The target is a DUF943 family protein from Enterobacterales, possibly a single domain of it, and the binder is a nanobody; residues are numbered sequentially along each chain.

Target sequence: MLLAFLMSMLAFWWSLRSVEIVAVHHKNEFSAVLVHHFPITDKGKIDWWIKNKDRLKNEYKIPNPASDGFFSITFWDFGDGYKEAGKYDRRCFDDMPTKKKCIEKTRNLLCQMKEMVIHHL

Starting nanobody: QVQLVESGGGLVQAGGSLRLSCVVSGSVPYPIFMGWYRQAPGKQRELVAAIFYNDDTDYVDSVKGRFTISKDNAKKTVYLQMNSLKPEDTADYFCNLFAFDGGFKNVWGQGTQVTVSS

Co-folded model of the target and the binder:
């Protein structure tokens, strides 16, 4: 009884954390969105997207479709911040003037959204 | 609106030291890093040192081990301690804020001159 109540309270507090957008890196129709507190479940990701897609369009200019309608949006956990390129597999951003301009690829890619008109999944 | 005001430049002999200060006023949403750029006559402006929100630092190779960037959040101030100065360090030094606010933005200070005589 008490343990189940405490677990429910912890889950409730966890769900109150808001998604924070740290930065958006654009390269044409490709956008990388660096975030904190992104939803863990697929339902949470979809619910967040539906709620926020107009804000993403208006404030961050994403998606940015190519002339054929293709776009790609990736969401990345920002984690410990930007790191240098190195022997580890990292995603690097050329719109940064610093040597620390990369994020870890492993475990930090949270989801990818593409133009999904039709196909396949 | 954010303003950056530099101070601490001057004339110093080679081997000497200077400490540059940059005072930040105004509201700063989502800073990515603050830093120091320098520009010598006839050259492009170059990033010298940066300090990120998480206190990580980044230096151009020519100043590693001689220059140290630091910050004091209570005073809203960023410092560049410049030791073992060389004539090649002679330049205008500019404080910079690199932030994200719907897109990447740069804020610049007015600059402070550092002259290193041999």

Every structure and every outcome below is computed by a model, and nobody has tested any of it in the lab.

Q: The starting design is the first incumbent, and the first mutant carries F33L + Y59F. F33, in CDR1, packs against the target's P97 and T98. Y59, in CDR2, makes a hydrogen bond from its backbone to the target's K99. After F33L + Y59F, does the binder bind the target more or less avidly?

A: Less avidly, it seems, so the incumbent stays. The model doesn't settle on a trustworthy pose for this mutant, which leaves its new contacts unreadable. One possible factor is that leucine is smaller than phenylalanine and has no aromatic ring to offer P97.

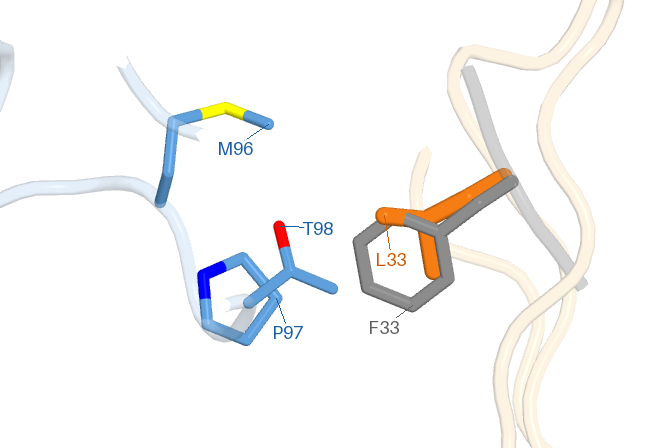
Close-up of F33L near the target's M96, P97 and T98, with the old side chain in gray, the new one in orange and the target's residues in blue. In every panel, a dashed line is a polar contact in that particular model; the text counts only contacts that most of the models share.

Q: The next mutant tries F52Y + F98G on the same incumbent. F52, in CDR2, packs against the target's Y82, T98 and K100, while F98, in CDR3, packs against M96 and P97. Is binding to the target preserved, improved, or reduced following F52Y + F98G?

A: Reduced, and by a lot, according to the prediction. The incumbent stays. The new pose is too uncertain to read contacts from. Glycine has no side chain to pack against M96 and P97, which may be part of the problem, though the two mutations can't be separated here.

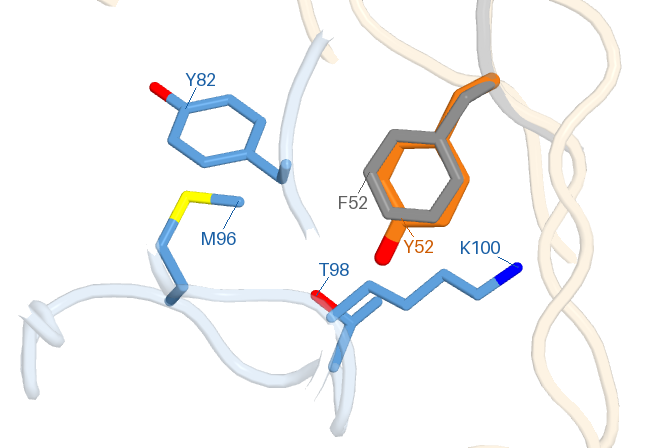
Close-up of F52Y, laid onto the earlier design's pose, with the target's Y82, M96, T98 and K100.

Q: F52Y returns with a different partner, G103S. F52 still packs against the target's Y82, T98 and K100; G103, in CDR3, has no steady contact with the target. How would binding to the target shift if the binder took on F52Y + G103S?

A: It would probably weaken, again by a large margin, and the incumbent holds its place. No dependable pose emerges. Tyrosine keeps the ring but adds a polar hydroxyl, which may sit poorly where F52 was packed. G103S could also contribute.

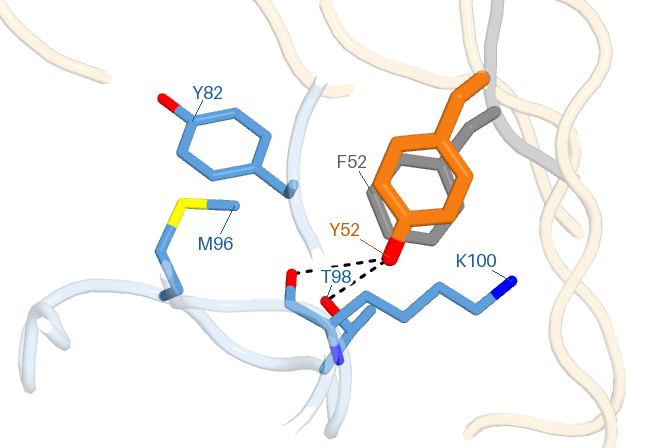
Close-up of F52Y with the target's Y82, M96, T98 and K100.

Q: Now the incumbent takes F33G + N54W. F33 is the CDR1 residue against the target's P97 and T98. N54, in CDR2, uses its side chain to hydrogen-bond to the backbone of the target's D80. After F33G + N54W, does the binder bind the target more or less avidly?

A: Far less avidly, it seems, so nothing is carried forward. The model can't place the mutant with confidence. Glycine removes the whole aromatic side chain that met P97 and T98, a likely cost, but N54W changes at the same time and may matter as much.

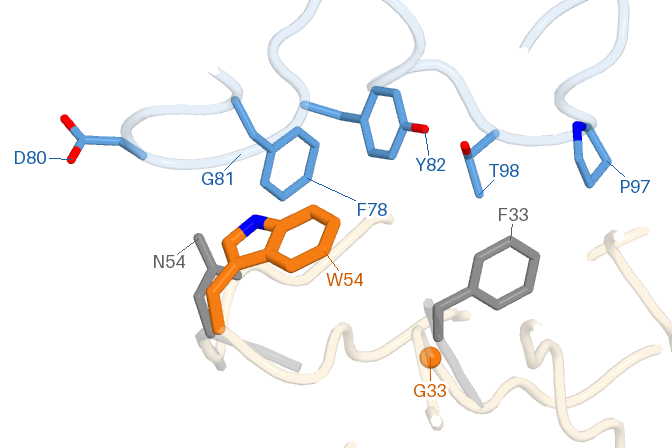
Close-up of N54W and F33G, laid onto the earlier design's pose, with the target's F78, D80, G81, Y82, P97 and T98.

Q: This mutant carries Y53S + F100G. Y53, in CDR2, has no steady contact with the target. F100, in CDR3, packs against the target's A23, V24 and Y60. Is binding to the target preserved, improved, or reduced following Y53S + F100G?

A: Improved, the model predicts, and this mutant becomes the incumbent. S53 only grazes the target's V22, and G100 touches nothing steadily. Elsewhere, the binder's Y30 swaps E20 for Y60, I32 now reaches A23, and D58 adds K100, while F104 loses A23 and H25. The contacts don't clearly explain the gain, since the packing by F100 is given up.

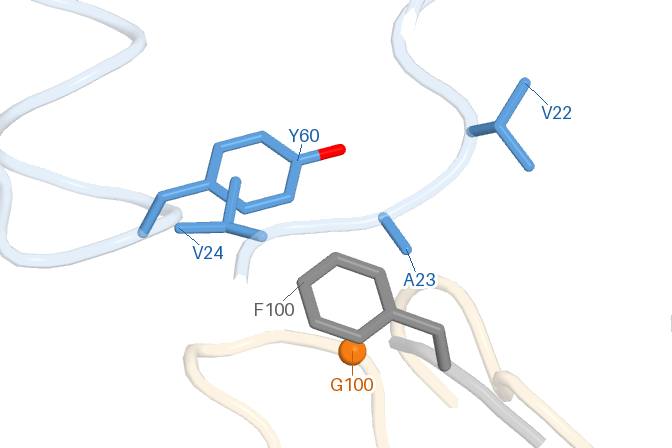
Close-up of F100G with the target's V22, A23, V24 and Y60.

Q: On the new incumbent comes I32R + F52Y. I32, in CDR1, packs against the target's A23 and Y82; F52 packs against Y82, T98 and K100. How would binding to the target shift if the binder took on I32R + F52Y?

A: It would likely weaken severely, so the incumbent stays. The mutant's pose is unreliable. Arginine brings a positive charge to a spot where a greasy side chain met A23, and that may be costly, although F52Y is present too.

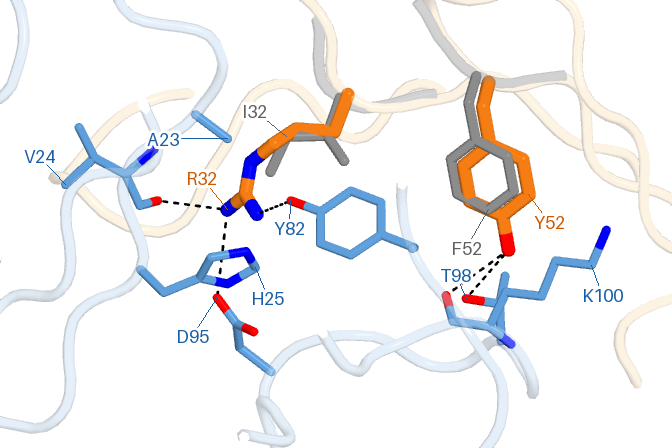
Close-up of I32R and F52Y with the target's A23, V24, H25, Y82, D95, T98 and K100.

Q: Two CDR2 positions change next, S53V + D58S. S53 just grazes the target's V22. D58 does much more: its side chain hydrogen-bonds to the backbone of the target's K99 and K100 and packs on both lysines, though it also lies near the like-charged E84. After S53V + D58S, does the binder bind the target more or less avidly?

A: Much less avidly, it seems, and the incumbent is kept. No firm pose comes back. Serine is both shorter than aspartate and uncharged, so it probably offers the two lysines less.

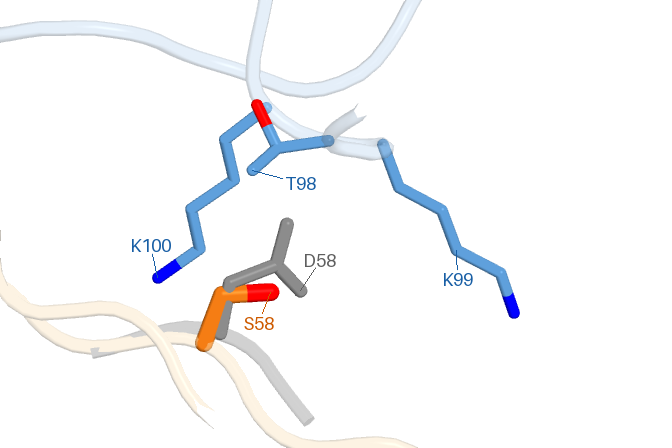
Close-up of D58S with the target's T98, K99 and K100.

Q: The incumbent is now given D56Y + G100A. D56, in CDR2, forms a salt bridge with the target's K100, while G100, in CDR3, has no steady contact. Is binding to the target preserved, improved, or reduced following D56Y + G100A?

A: Reduced, with a large predicted drop, so the incumbent remains. The pose is again too doubtful to interpret. Tyrosine has no negative charge to pair with K100, which is a reasonable suspect, but G100A isn't ruled out.

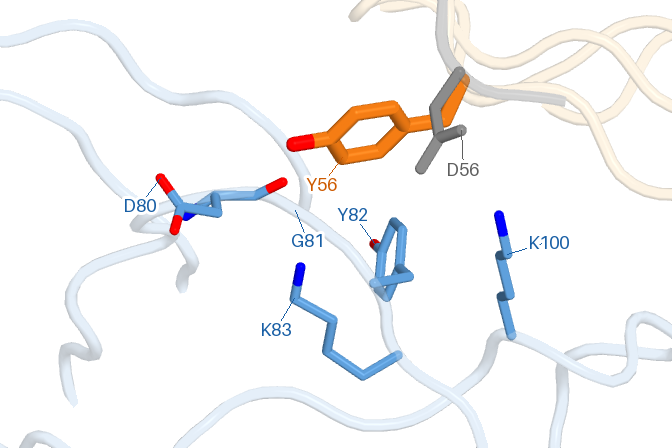
Close-up of D56Y, laid onto the earlier design's pose, with the target's D80, G81, Y82, K83 and K100.

Q: D58 changes again, this time in D58L + D101N. D58 has the same hydrogen bonds and packing at the target's K99 and K100. D101, in CDR3, makes only light contact with the target's V24 and H26. How would binding to the target shift if the binder took on D58L + D101N?

A: It would probably weaken greatly, and the incumbent stands. The model commits to no clear pose. Leucine can neither carry a charge nor hydrogen-bond through its side chain, so the loss of D58 may weigh heavily; the pair alone can't prove it.

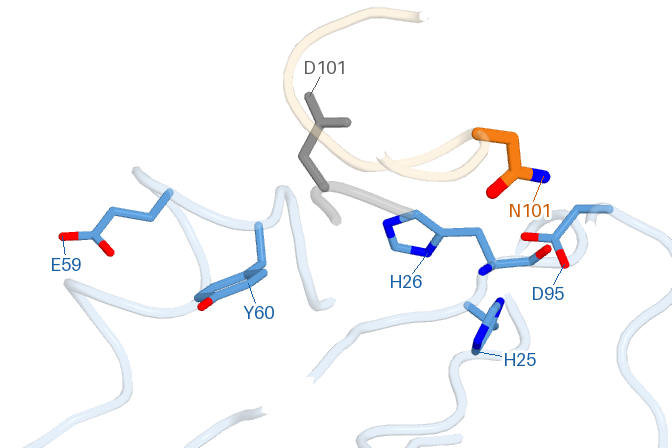
Close-up of D101N, laid onto the earlier design's pose, with the target's H25, H26, E59, Y60 and D95.

Q: Here the mutations are D58P + G103D. D58 is still the residue bonded to the backbone of the target's K99 and K100, and G103 in CDR3 has no steady contact. After D58P + G103D, does the binder bind the target more or less avidly?

A: Far less avidly, by the model's estimate, and the incumbent is unchanged. Its contacts can't be trusted in this mutant. Proline, like leucine, lacks the charge and the hydrogen-bonding side chain of aspartate, though the new negative charge at 103 could also hurt.

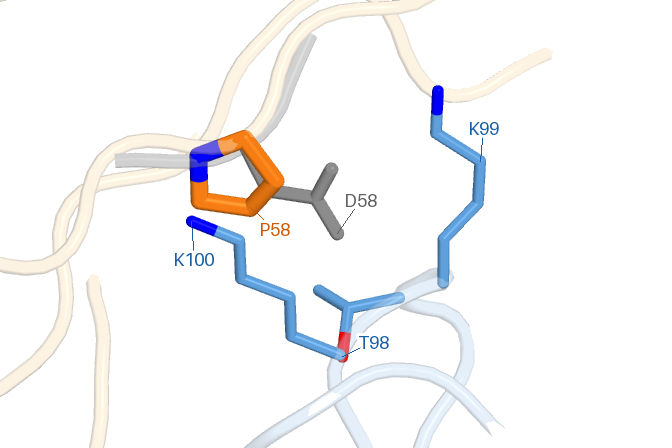
Close-up of D58P, laid onto the earlier design's pose, with the target's T98, K99 and K100.

Q: D101N comes back, now as Y30K + D101N. Y30, in CDR1, hydrogen-bonds to the target's E59 and packs against Y60, while D101 makes its light contact with V24 and H26. Is binding to the target preserved, improved, or reduced following Y30K + D101N?

A: Improved, the prediction says, and this mutant is the new incumbent. K30 forms a salt bridge with the target's E20. N101 packs on H26 and D95, its side chain hydrogen-bonds to the backbone of H26, and its own backbone bonds to D95. Removing a negative charge beside D95 may help, but the shares of the two mutations are unknown.

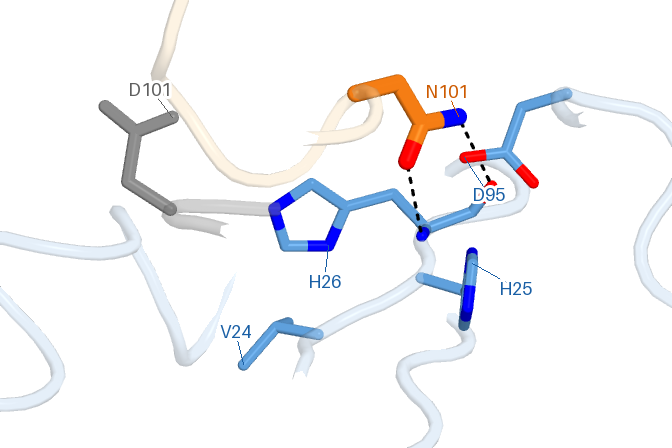
Close-up of D101N, with the old binder laid onto the new pose, and the target's V24, H25, H26 and D95.

Q: The new incumbent receives I32E + Y59R. I32 packs against the target's A23 and Y82, and Y59 makes its backbone hydrogen bond to K99. How would binding to the target shift if the binder took on I32E + Y59R?

A: It would likely weaken by a wide margin, leaving the incumbent in place. No solid pose results. Glutamate puts a charge where I32 offered a greasy surface, and arginine adds a positive charge close to K99; either could be to blame.

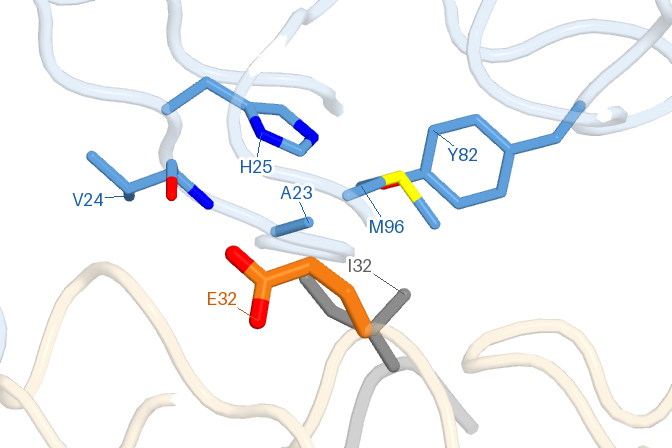
Close-up of I32E with the target's A23, V24, H25, Y82 and M96.

Q: Two CDR1 mutations arrive together, K30R + I32F. K30 forms the salt bridge with the target's E20, and I32 packs against A23 and Y82. After K30R + I32F, does the binder bind the target more or less avidly?

A: Much less avidly, it seems, so the incumbent stays. That is a surprise, since arginine keeps the positive charge and phenylalanine stays greasy. With no reliable pose the cause is open, though the larger ring at 32 may simply be too big.

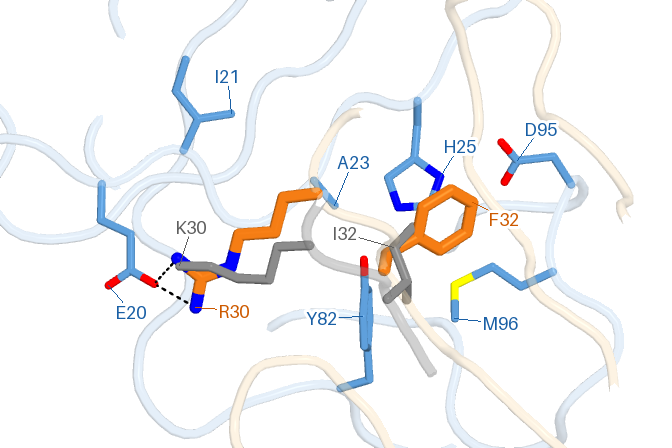
Close-up of I32F and K30R with the target's E20, I21, A23, H25, Y82, D95 and M96.

Q: The incumbent takes D58Y + F104L. D58 has its bonds and packing at the target's K99 and K100; F104, in CDR3, packs against E59 and Y60. Is binding to the target preserved, improved, or reduced following D58Y + F104L?

A: Preserved, as far as the model can tell, so the incumbent stays. Y58 packs on T98 and K99, and L104 keeps only E59. The binder's Y59 and D61 lose their bonds to K99, while G102 and G103 gain hydrogen bonds to V24 and K61. Tyrosine's large aromatic side chain may partly make up for the missing charge.

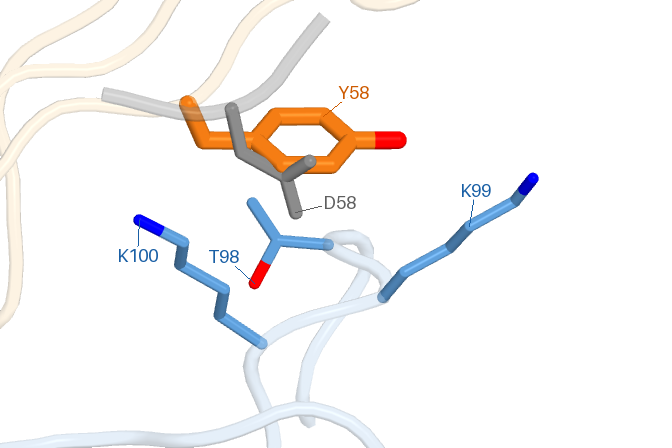
Close-up of D58Y with the target's T98, K99 and K100.

Q: Next is F33Y + G102H. F33 packs against the target's P97 and T98, and G102, in CDR3, lightly touches V24, H26, E59 and Y60. How would binding to the target shift if the binder took on F33Y + G102H?

A: It would probably weaken, and heavily; the incumbent stays. Y33 keeps P97 but loses T98, and H102 packs on H26 and Y60. The binder's F98 lets go of M96 and P97, and N101 no longer packs on D95. Tyrosine's added polarity may not suit position 33, but H102 could equally be responsible.

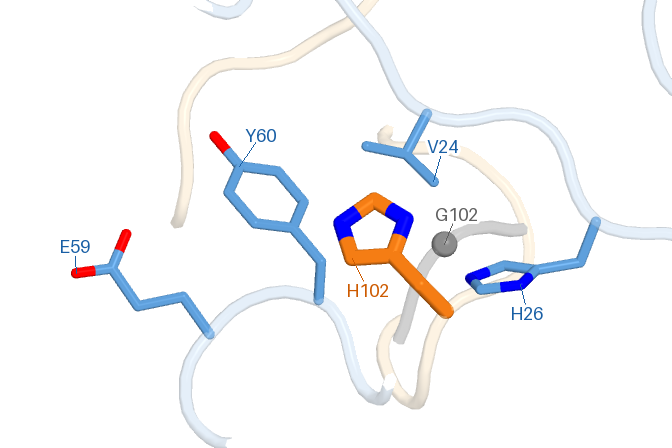
Close-up of G102H with the target's V24, H26, E59 and Y60.

Q: CDR3 changes twice in N101P + G103N. N101 packs on the target's H26 and D95 and hydrogen-bonds to both, and G103 brushes Y60 and K61. After N101P + G103N, does the binder bind the target more or less avidly?

A: Apparently neither; predicted binding looks about the same, and the incumbent stays. P101 packs on V24 and H26 without those hydrogen bonds, and N103 brushes N58, E59 and K61. F98 loses M96 and P97 here too, so that loss alone doesn't explain the previous mutant's drop. Why binding holds is unclear from the contacts.

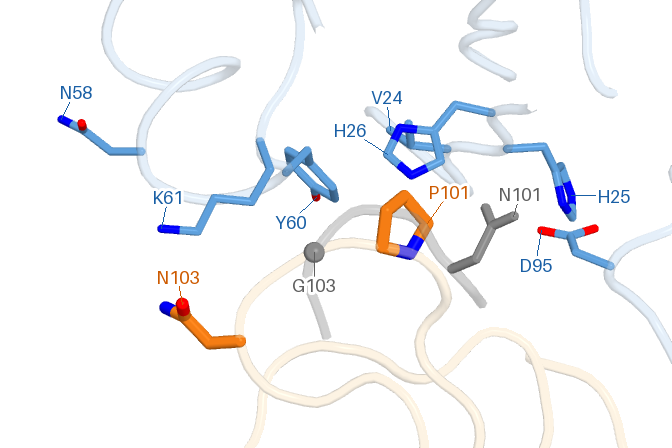
Close-up of N101P and G103N with the target's V24, H25, H26, N58, Y60, K61 and D95.

Q: This mutant combines I32L + G100F. I32 packs against the target's A23 and Y82, and G100 barely meets D95. Is binding to the target preserved, improved, or reduced following I32L + G100F?

A: Improved, the model predicts, and the mutant becomes the incumbent. L32 touches V22, A23 and Y82 only lightly, but F100 packs on A23, V24 and Y60, and F104 gains A23, V24 and H25. These greasy contacts may outweigh the lost salt bridges from K30 to E20 and from D56 to K100, and the lost bond from N101 to H26.

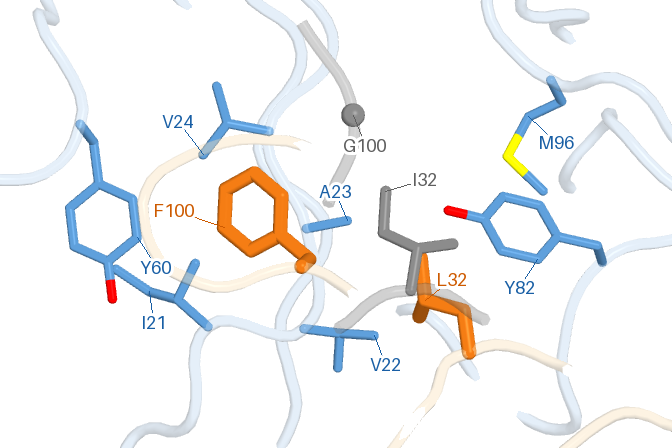
Close-up of I32L and G100F with the target's I21, V22, A23, V24, Y60, Y82 and M96.

That last mutant is the overall best, predicted to bind far better than the starting design. It differs by Y30K, I32L, Y53S and D101N; position 100 is back to its original phenylalanine.

Final nanobody: QVQLVESGGGLVQAGGSLRLSCVVSGSVPKPLFMGWYRQAPGKQRELVAAIFSNDDTDYVDSVKGRFTISKDNAKKTVYLQMNSLKPEDTADYFCNLFAFNGGFKNVWGQGTQVTVSS

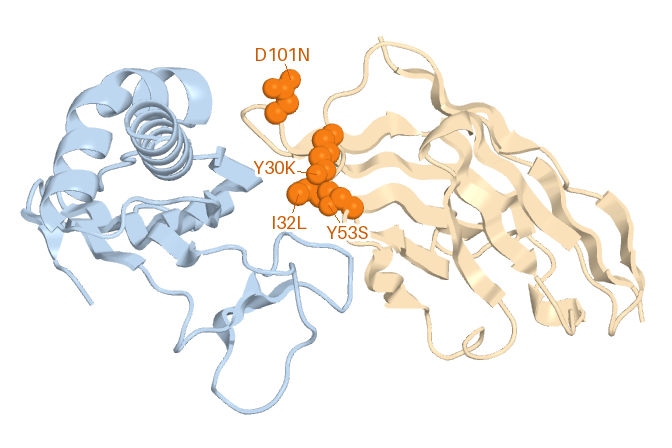
The whole final complex, with the target in pale blue, the binder in pale orange and the side chains that differ from the start as orange spheres.

What does this target want from a binder? The predictions favor aromatic, greasy side chains at 33, 52 and 98, facing the target's Y82, M96, P97, T98 and K100. Leucine, glycine and tyrosine at 33, and tyrosine at 52, all came with predicted losses, though always beside a second mutation. At 32 they favor a mid-sized greasy residue: leucine appears in the best design, while arginine, glutamate and phenylalanine appear in much weaker mutants.

The lysines K99 and K100 call for negative or hydrogen-bonding partners. Aspartate at 58 is the safest choice; serine, leucine and proline accompanied large losses, and only tyrosine held level. Aspartate at 56 also looks worth keeping, on the strength of a single paired test. N54, bonded to the backbone of D80, likewise has one.

In CDR3, F100 and F104 cover A23 and V24 in the best design. Position 100 depends on its surroundings, though, since glycine there was part of one improvement and phenylalanine part of another. Asparagine at 101 and lysine at 30 came in together with a gain, so neither can claim it alone. Above all, the predictions advise against putting charge at 32 or stripping the aromatic side chains that face P97.